Interviewer: The target is a Lon proteolytic domain-containing protein from Desulfobulbaceae.

Target sequence: MRIDEPALDLGVICALASSLMEKPIPSATVVCGEVGLAGEIRAIGHVDIRVKEAERLGFTRFILPKSNRERMSWKPQIRLVGVSTLQELLEIIFVE

Starting minibinder: QLKISKRMKKKFKKVVKEFMKVVKEDDDDVDKKELKELEKEVEKAADKGILAALEALIRLFKRFKKYKSAFATKFVQQIARAQ

Designer: Every structure and outcome here reflects a model's prediction, not a laboratory measurement.

Interviewer: What does K11Q+L51M+S69R do to the binder?

Designer: It ranks about level with the start, which remains the incumbent. Q11 gives up lysine's contacts with target S19, L20 and E22, while M51 adds target L90 to its packing and R69 has no steady partner. The pose shifts, and the gains may offset the losses.

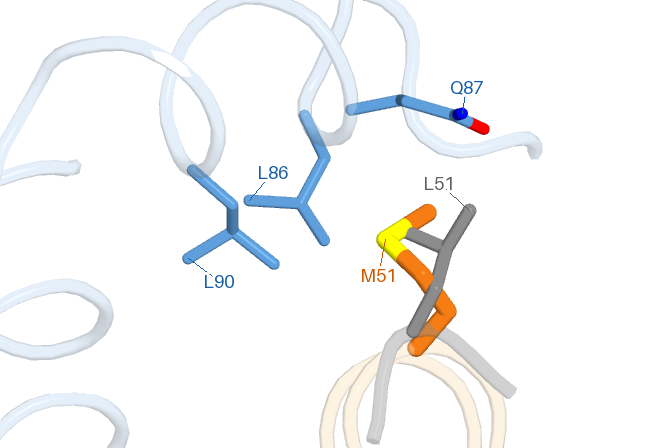
Binder L51M beside target L86, Q87 and L90, with the old side chain gray, the new one orange and target residues blue. Throughout, dashed lines are the polar contacts of just the one model drawn; the text goes by what most predictions agree on, which may be fewer bonds.

Interviewer: And M8L+L54F+F61L?

Designer: The calculation strongly disfavors it. The original residues cover a hydrophobic stretch of target helix, with binder L54 against target I13, L16, A17 and L90. Phenylalanine may be too bulky there, but the variant cannot be placed reliably, so the cause is uncertain.

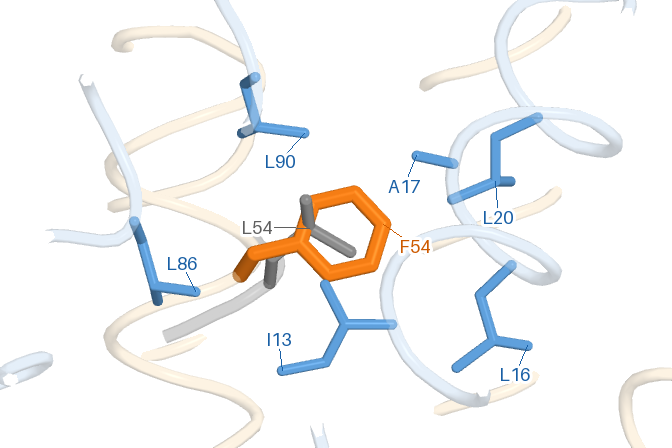
Binder L54F among target I13, L16, A17 and L90.

Interviewer: What about I50A+R59Q+A72N?

Designer: Predicted affinity falls. In binder helix 3, A50 keeps target M21 but loses L20, and Q59 only grazes target L37. N72 makes little contact, and the pose moves. Thinner hydrophobic packing is a plausible cause.

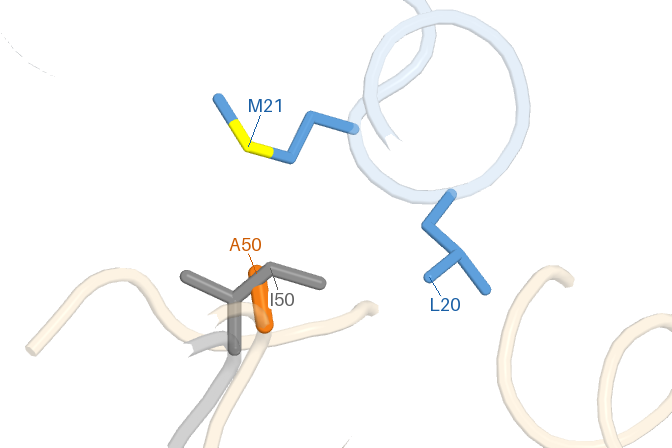
Binder I50A near target L20 and M21.

Interviewer: How does R7Y+F12N+I58R fare?

Designer: It ranks far lower, with no dependable bound arrangement. The mutations remove the arginine paired with target E22, the ring on target L20, and the isoleucine against target I13 and V35. Putting polar groups against those nonpolar residues is probably costly.

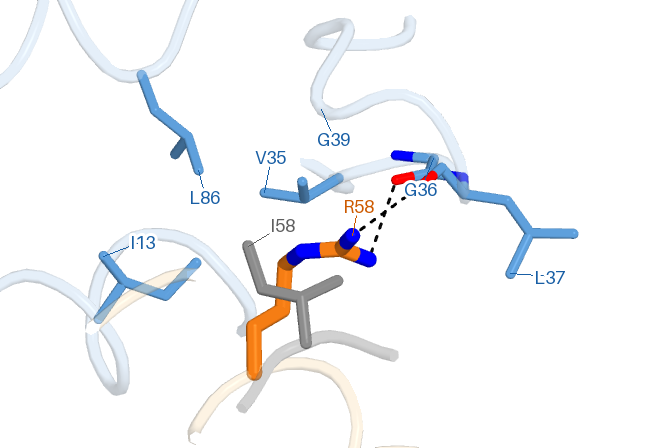
Binder I58R beside target I13, V35 and L37.

Interviewer: What happens with L2I+R7K+I58T?

Designer: It ranks higher and becomes the incumbent. I2 settles against target M21, which leucine only brushed. K7 loses the salt bridge to target E22, and the smaller T58 keeps target V35 but not I13. Binder I50 and L51 both reach target L90, so better packing nearby may outweigh the losses.

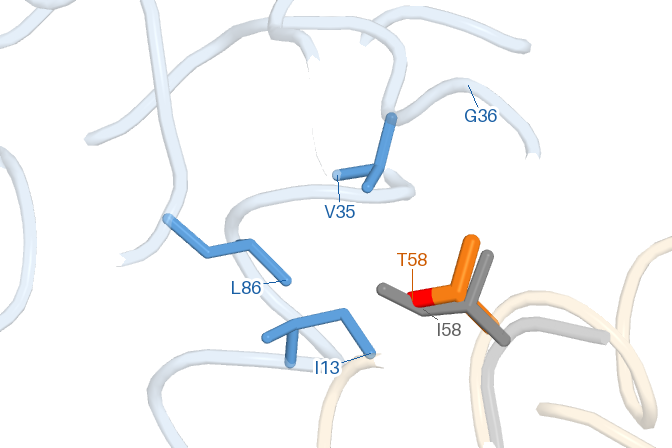
Binder I58T beside target I13 and V35.

Interviewer: From there, M8H+T58H+F75K?

Designer: That is predicted to be harmful. H8 and H58 add hydrogen bonds to the target backbone at L20 and V35, respectively. However, K75 in helix 4 retains only target L16, where phenylalanine also covered S19 and L20. The new bonds may not repay the lost aromatic surface or the extra bulk at binder position 58.

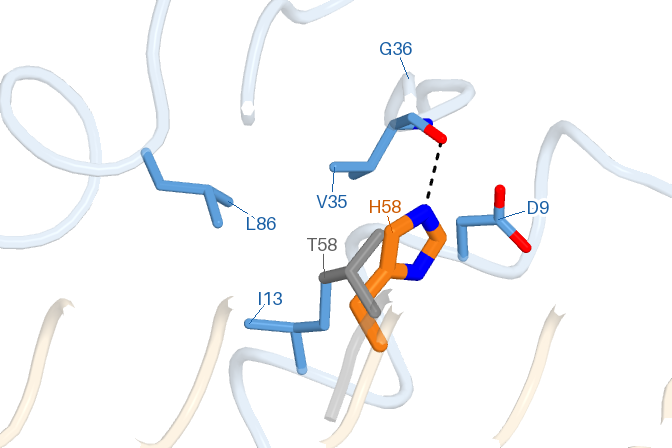
Binder T58H near target D9, I13 and V35.

Interviewer: And I50L+L57I+K68Y?

Designer: Predicted affinity rises, and all three are carried forward. L50 keeps the same partners, target L20, M21 and L90, while I57 rests more fully on target L16. Y68 trades a salt bridge with target D9 for a hydrogen bond and also lies against target V12. Tyrosine seems suited to that mixed polar and nonpolar spot, though its contribution is not isolated.

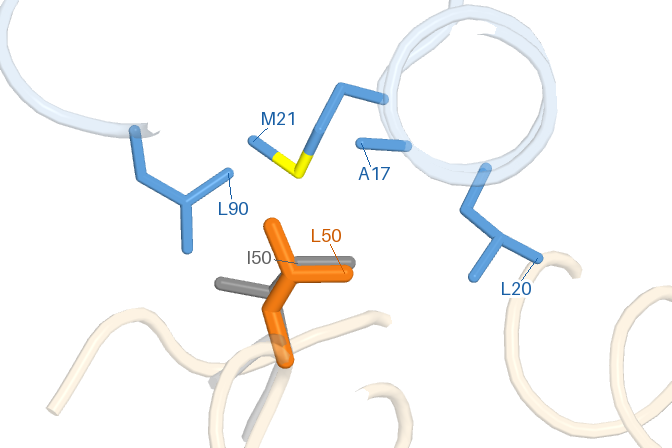
Binder I50L among target L20, M21 and L90.

Interviewer: What does M8N+I57A do?

Designer: It is predicted to be harmless but no better, so the incumbent stays. Methionine lay against target L20 and M21, whereas N8 hydrogen-bonds to the L20 backbone and to E22. A57 nearly loses target L16. A polar gain may balance a packing loss.

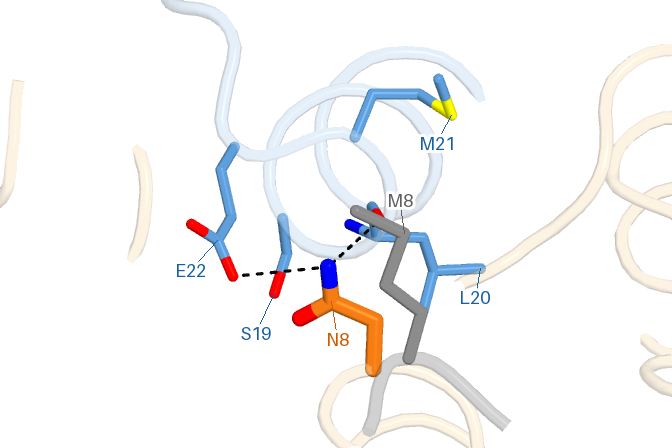
Binder M8N near target L20, M21 and E22.

Interviewer: How about K7M+R59L+V76A?

Designer: The calculation disfavors it. M7 cannot form the salt bridge that K7 makes with target E22 in this incumbent, and A76 no longer reaches target V12. L59 still meets target L37, which makes the other two mutations likelier causes.

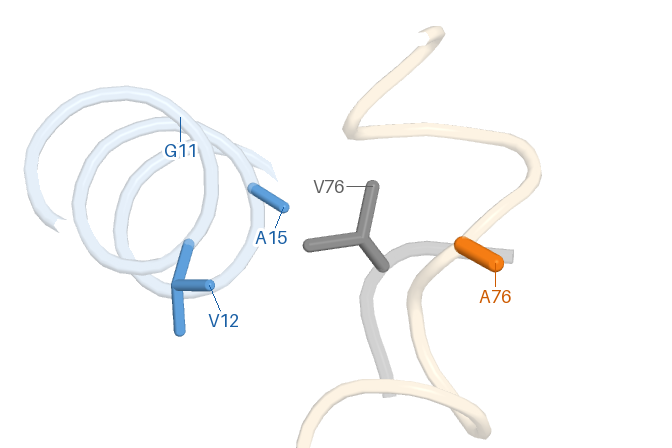
Binder V76A beside target G11, V12 and A15.

Interviewer: And T58F+Y68R+V76W?

Designer: Predicted affinity falls sharply. F58 spreads from target V35 onto D9 and I13. R68 forms a salt bridge with target D9, but both it and W76 lose target V12, the tryptophan lying on A15 instead. The large rings may prevent the helices from seating closely.

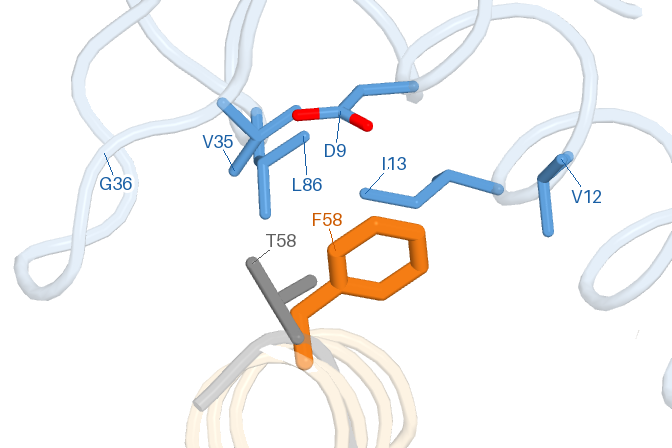
Binder T58F near target D9, I13 and V35.

Interviewer: What of S69A+F71R+A72L?

Designer: This variant ranks lower. Neither A69 nor R71 has a steady partner. L72 adds target L8 to its contact with V12, yet further along helix 4, binder F75, V76 and I79 lose target L16, V12 and S19, respectively. Leucine may prop that helix away.

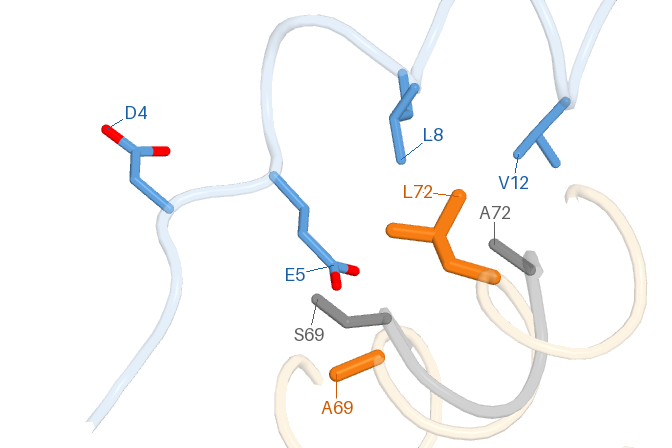
Binder A72L and S69A near target D4, L8 and V12.

Interviewer: And L38Y+A72L+T73V?

Designer: It is strongly disfavored by the calculation. L72 meets target V12 as alanine did, while Y38 and V73 make no lasting contact. Binder V76 and I79 again lose packing, and binder L54 leaves target L16. Crowding at position 72 would fit, but the contacts do not explain the size of the drop.

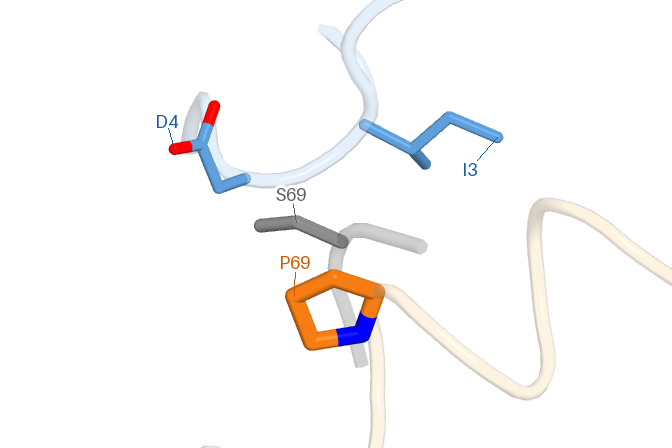
Binder S69P beside target I3 and D4.

Interviewer: What about M8V+F12V+S69P?

Designer: It ranks far lower. The binder's new valines both touch target L20, but position 8 loses target M21. P69 lies against target I3 and D4, while binder Y68 loses its hydrogen bond to target D9. Smaller side chains in helix 1 and a proline in helix 4 could both disturb the fit.

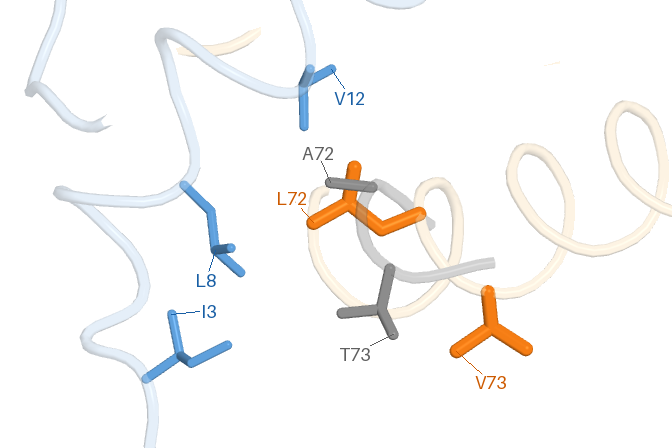
Binder A72L and T73V near target I3, L8 and V12.

Interviewer: How does V15H+Y67N do?

Designer: The calculation favors it, making it the incumbent. In helix 1, H15 preserves valine's packing on target L16 and adds a hydrogen bond to target S19. Binder loop position 67 has no steady contact before or after. Histidine is the likelier contributor, though an indirect loop effect remains possible.

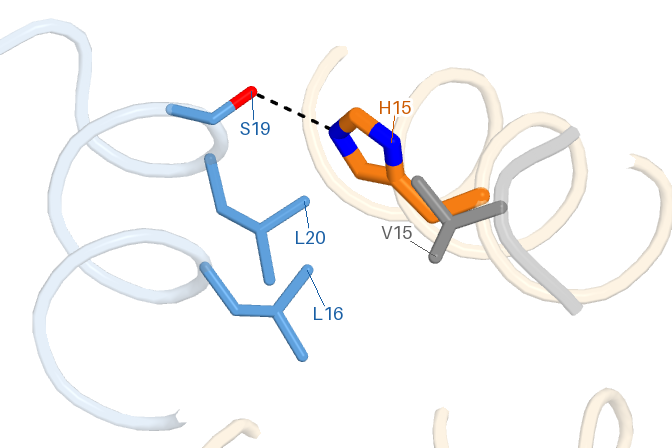
Binder V15H beside target L16, S19 and L20.

Interviewer: Next, L54V+K62T+Y68H?

Designer: That is predicted to be very harmful. V54 keeps target L90 but loses I13 and L16. T62 forfeits salt bridges to target D9 and E34 and a hydrogen bond to the V35 backbone, while H68 scarcely reaches target D9 or V12. All three side chains are shorter, and lost reach probably matters.

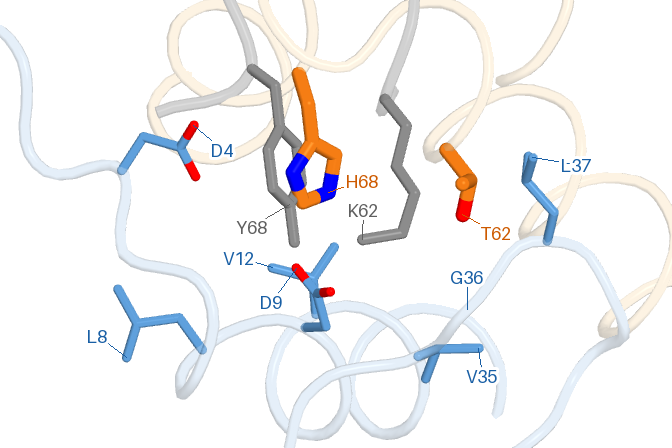
Binder K62T and Y68H near target D9, V12, V35 and L37.

Interviewer: And K62M+T73Y+V76F?

Designer: Predicted affinity falls. Y73 gains target I3, and F76 extends from target V12 to G11 and A15. M62 still rests on target L37 but lacks lysine's polar bonds, and binder H15 loses its bond to target S19. The added packing apparently does not compensate.

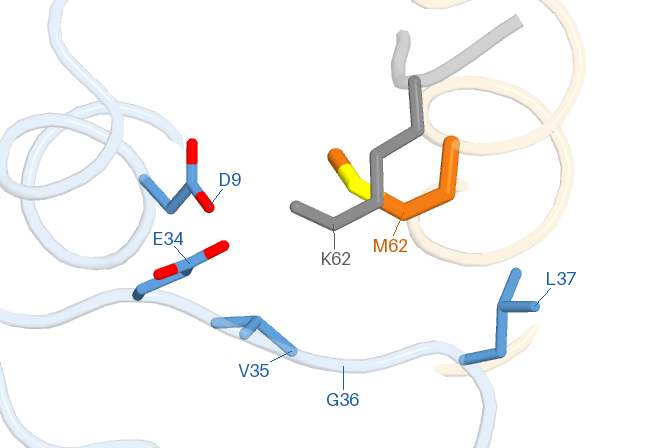
Binder K62M among target D9, E34, V35 and L37.

Interviewer: What comes of E39Q+S69P+A72L?

Designer: It ranks lower. Binder position 39 remains off the interface. P69 and L72 replace glancing contacts with packing on target E5 and V12, but binder Y68 loses target V12 and binder F75 loses target L16. Local gains again seem to unseat the rest of helix 4.

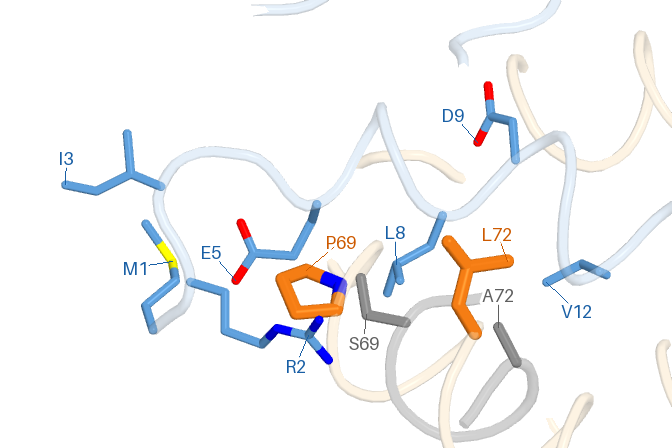
Binder S69P and A72L near target E5, L8 and V12.

Interviewer: And F12V+H15M+I79K?

Designer: Predicted affinity falls steeply. Valine at binder position 12 still meets target L20, but M15 loses target L16 and S19, and K79 only skims target A15, where isoleucine packed. The pose shifts. A lost hydrogen bond, a lost ring and a charge on a nonpolar patch could each contribute.

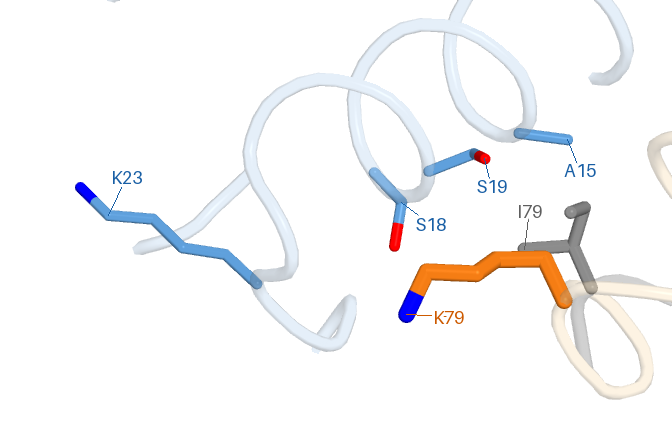
Binder I79K beside target A15, S18 and S19.

Interviewer: What about M8Q+E39Q+E55K?

Designer: It is predicted to be helpful and becomes the incumbent. Q8 exchanges packing on target L20 for a hydrogen bond to its backbone. K55 lies along target A38 and G39, which glutamate hardly touched, and bonds to the A38 backbone. Q39 has no target partner. The new hydrogen bond donors may explain the gain, although binder K62 loses its contacts with target D9, V35 and L37.

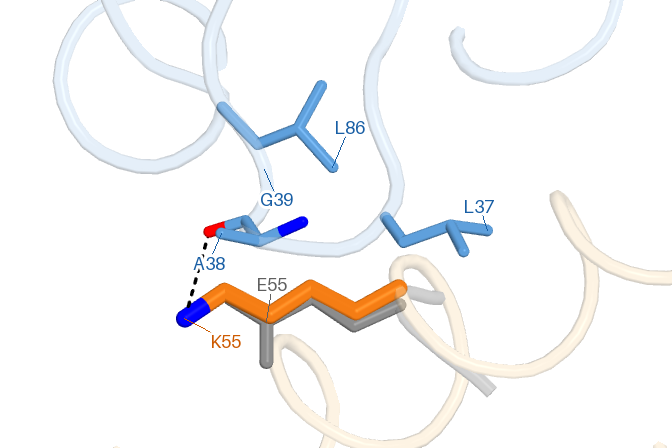
Binder E55K near target L37, A38 and G39.

Interviewer: Which design is best overall?

Designer: That one. It ranks far higher than the start, has a confidently predicted interface, and carries L2I+R7K+M8Q+V15H+E39Q+I50L+E55K+L57I+I58T+Y67N+K68Y.

Final sequence: QIKISKKQKKKFKKHVKEFMKVVKEDDDDVDKKELKELQKEVEKAADKGLLAALKAITRLFKRFKKNYSAFATKFVQQIARAQ

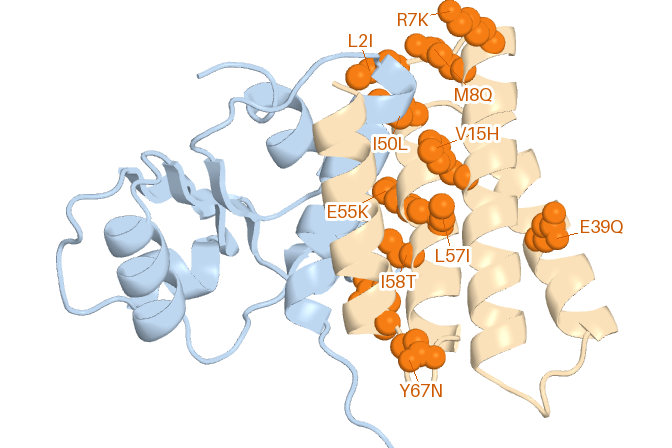
The final complex, with the target pale blue, the binder pale orange and side chains that differ from the start as orange spheres.

Interviewer: So what does this target want from a binder?

Designer: The predictions favor hydrophobic cover over the target helix running through V12, I13, A15, L16, L20 and M21. Binder F12, L50, L54, I57, F61, F75 and I79 supply it, while binder L51 covers target L86.

Around that core, they favor polar side chains with enough reach. Binder K7 and K11 pair with target E22, and binder K62 with target E34. Binder H15 and Y68 combine packing with hydrogen bonds to target S19 and D9, and binder Q8 and K55 bond to the target backbone.

Because the mutations come in groups, rules for single positions are inferences. Still, the predictions favor compact residues where the binder sits close: threonine at 58, alanine at 72 and valine at 76. They argue against enlarging those, shrinking binder F12, replacing binder L54, putting proline at 69, removing the charge at 62, or putting lysine at 75 or 79.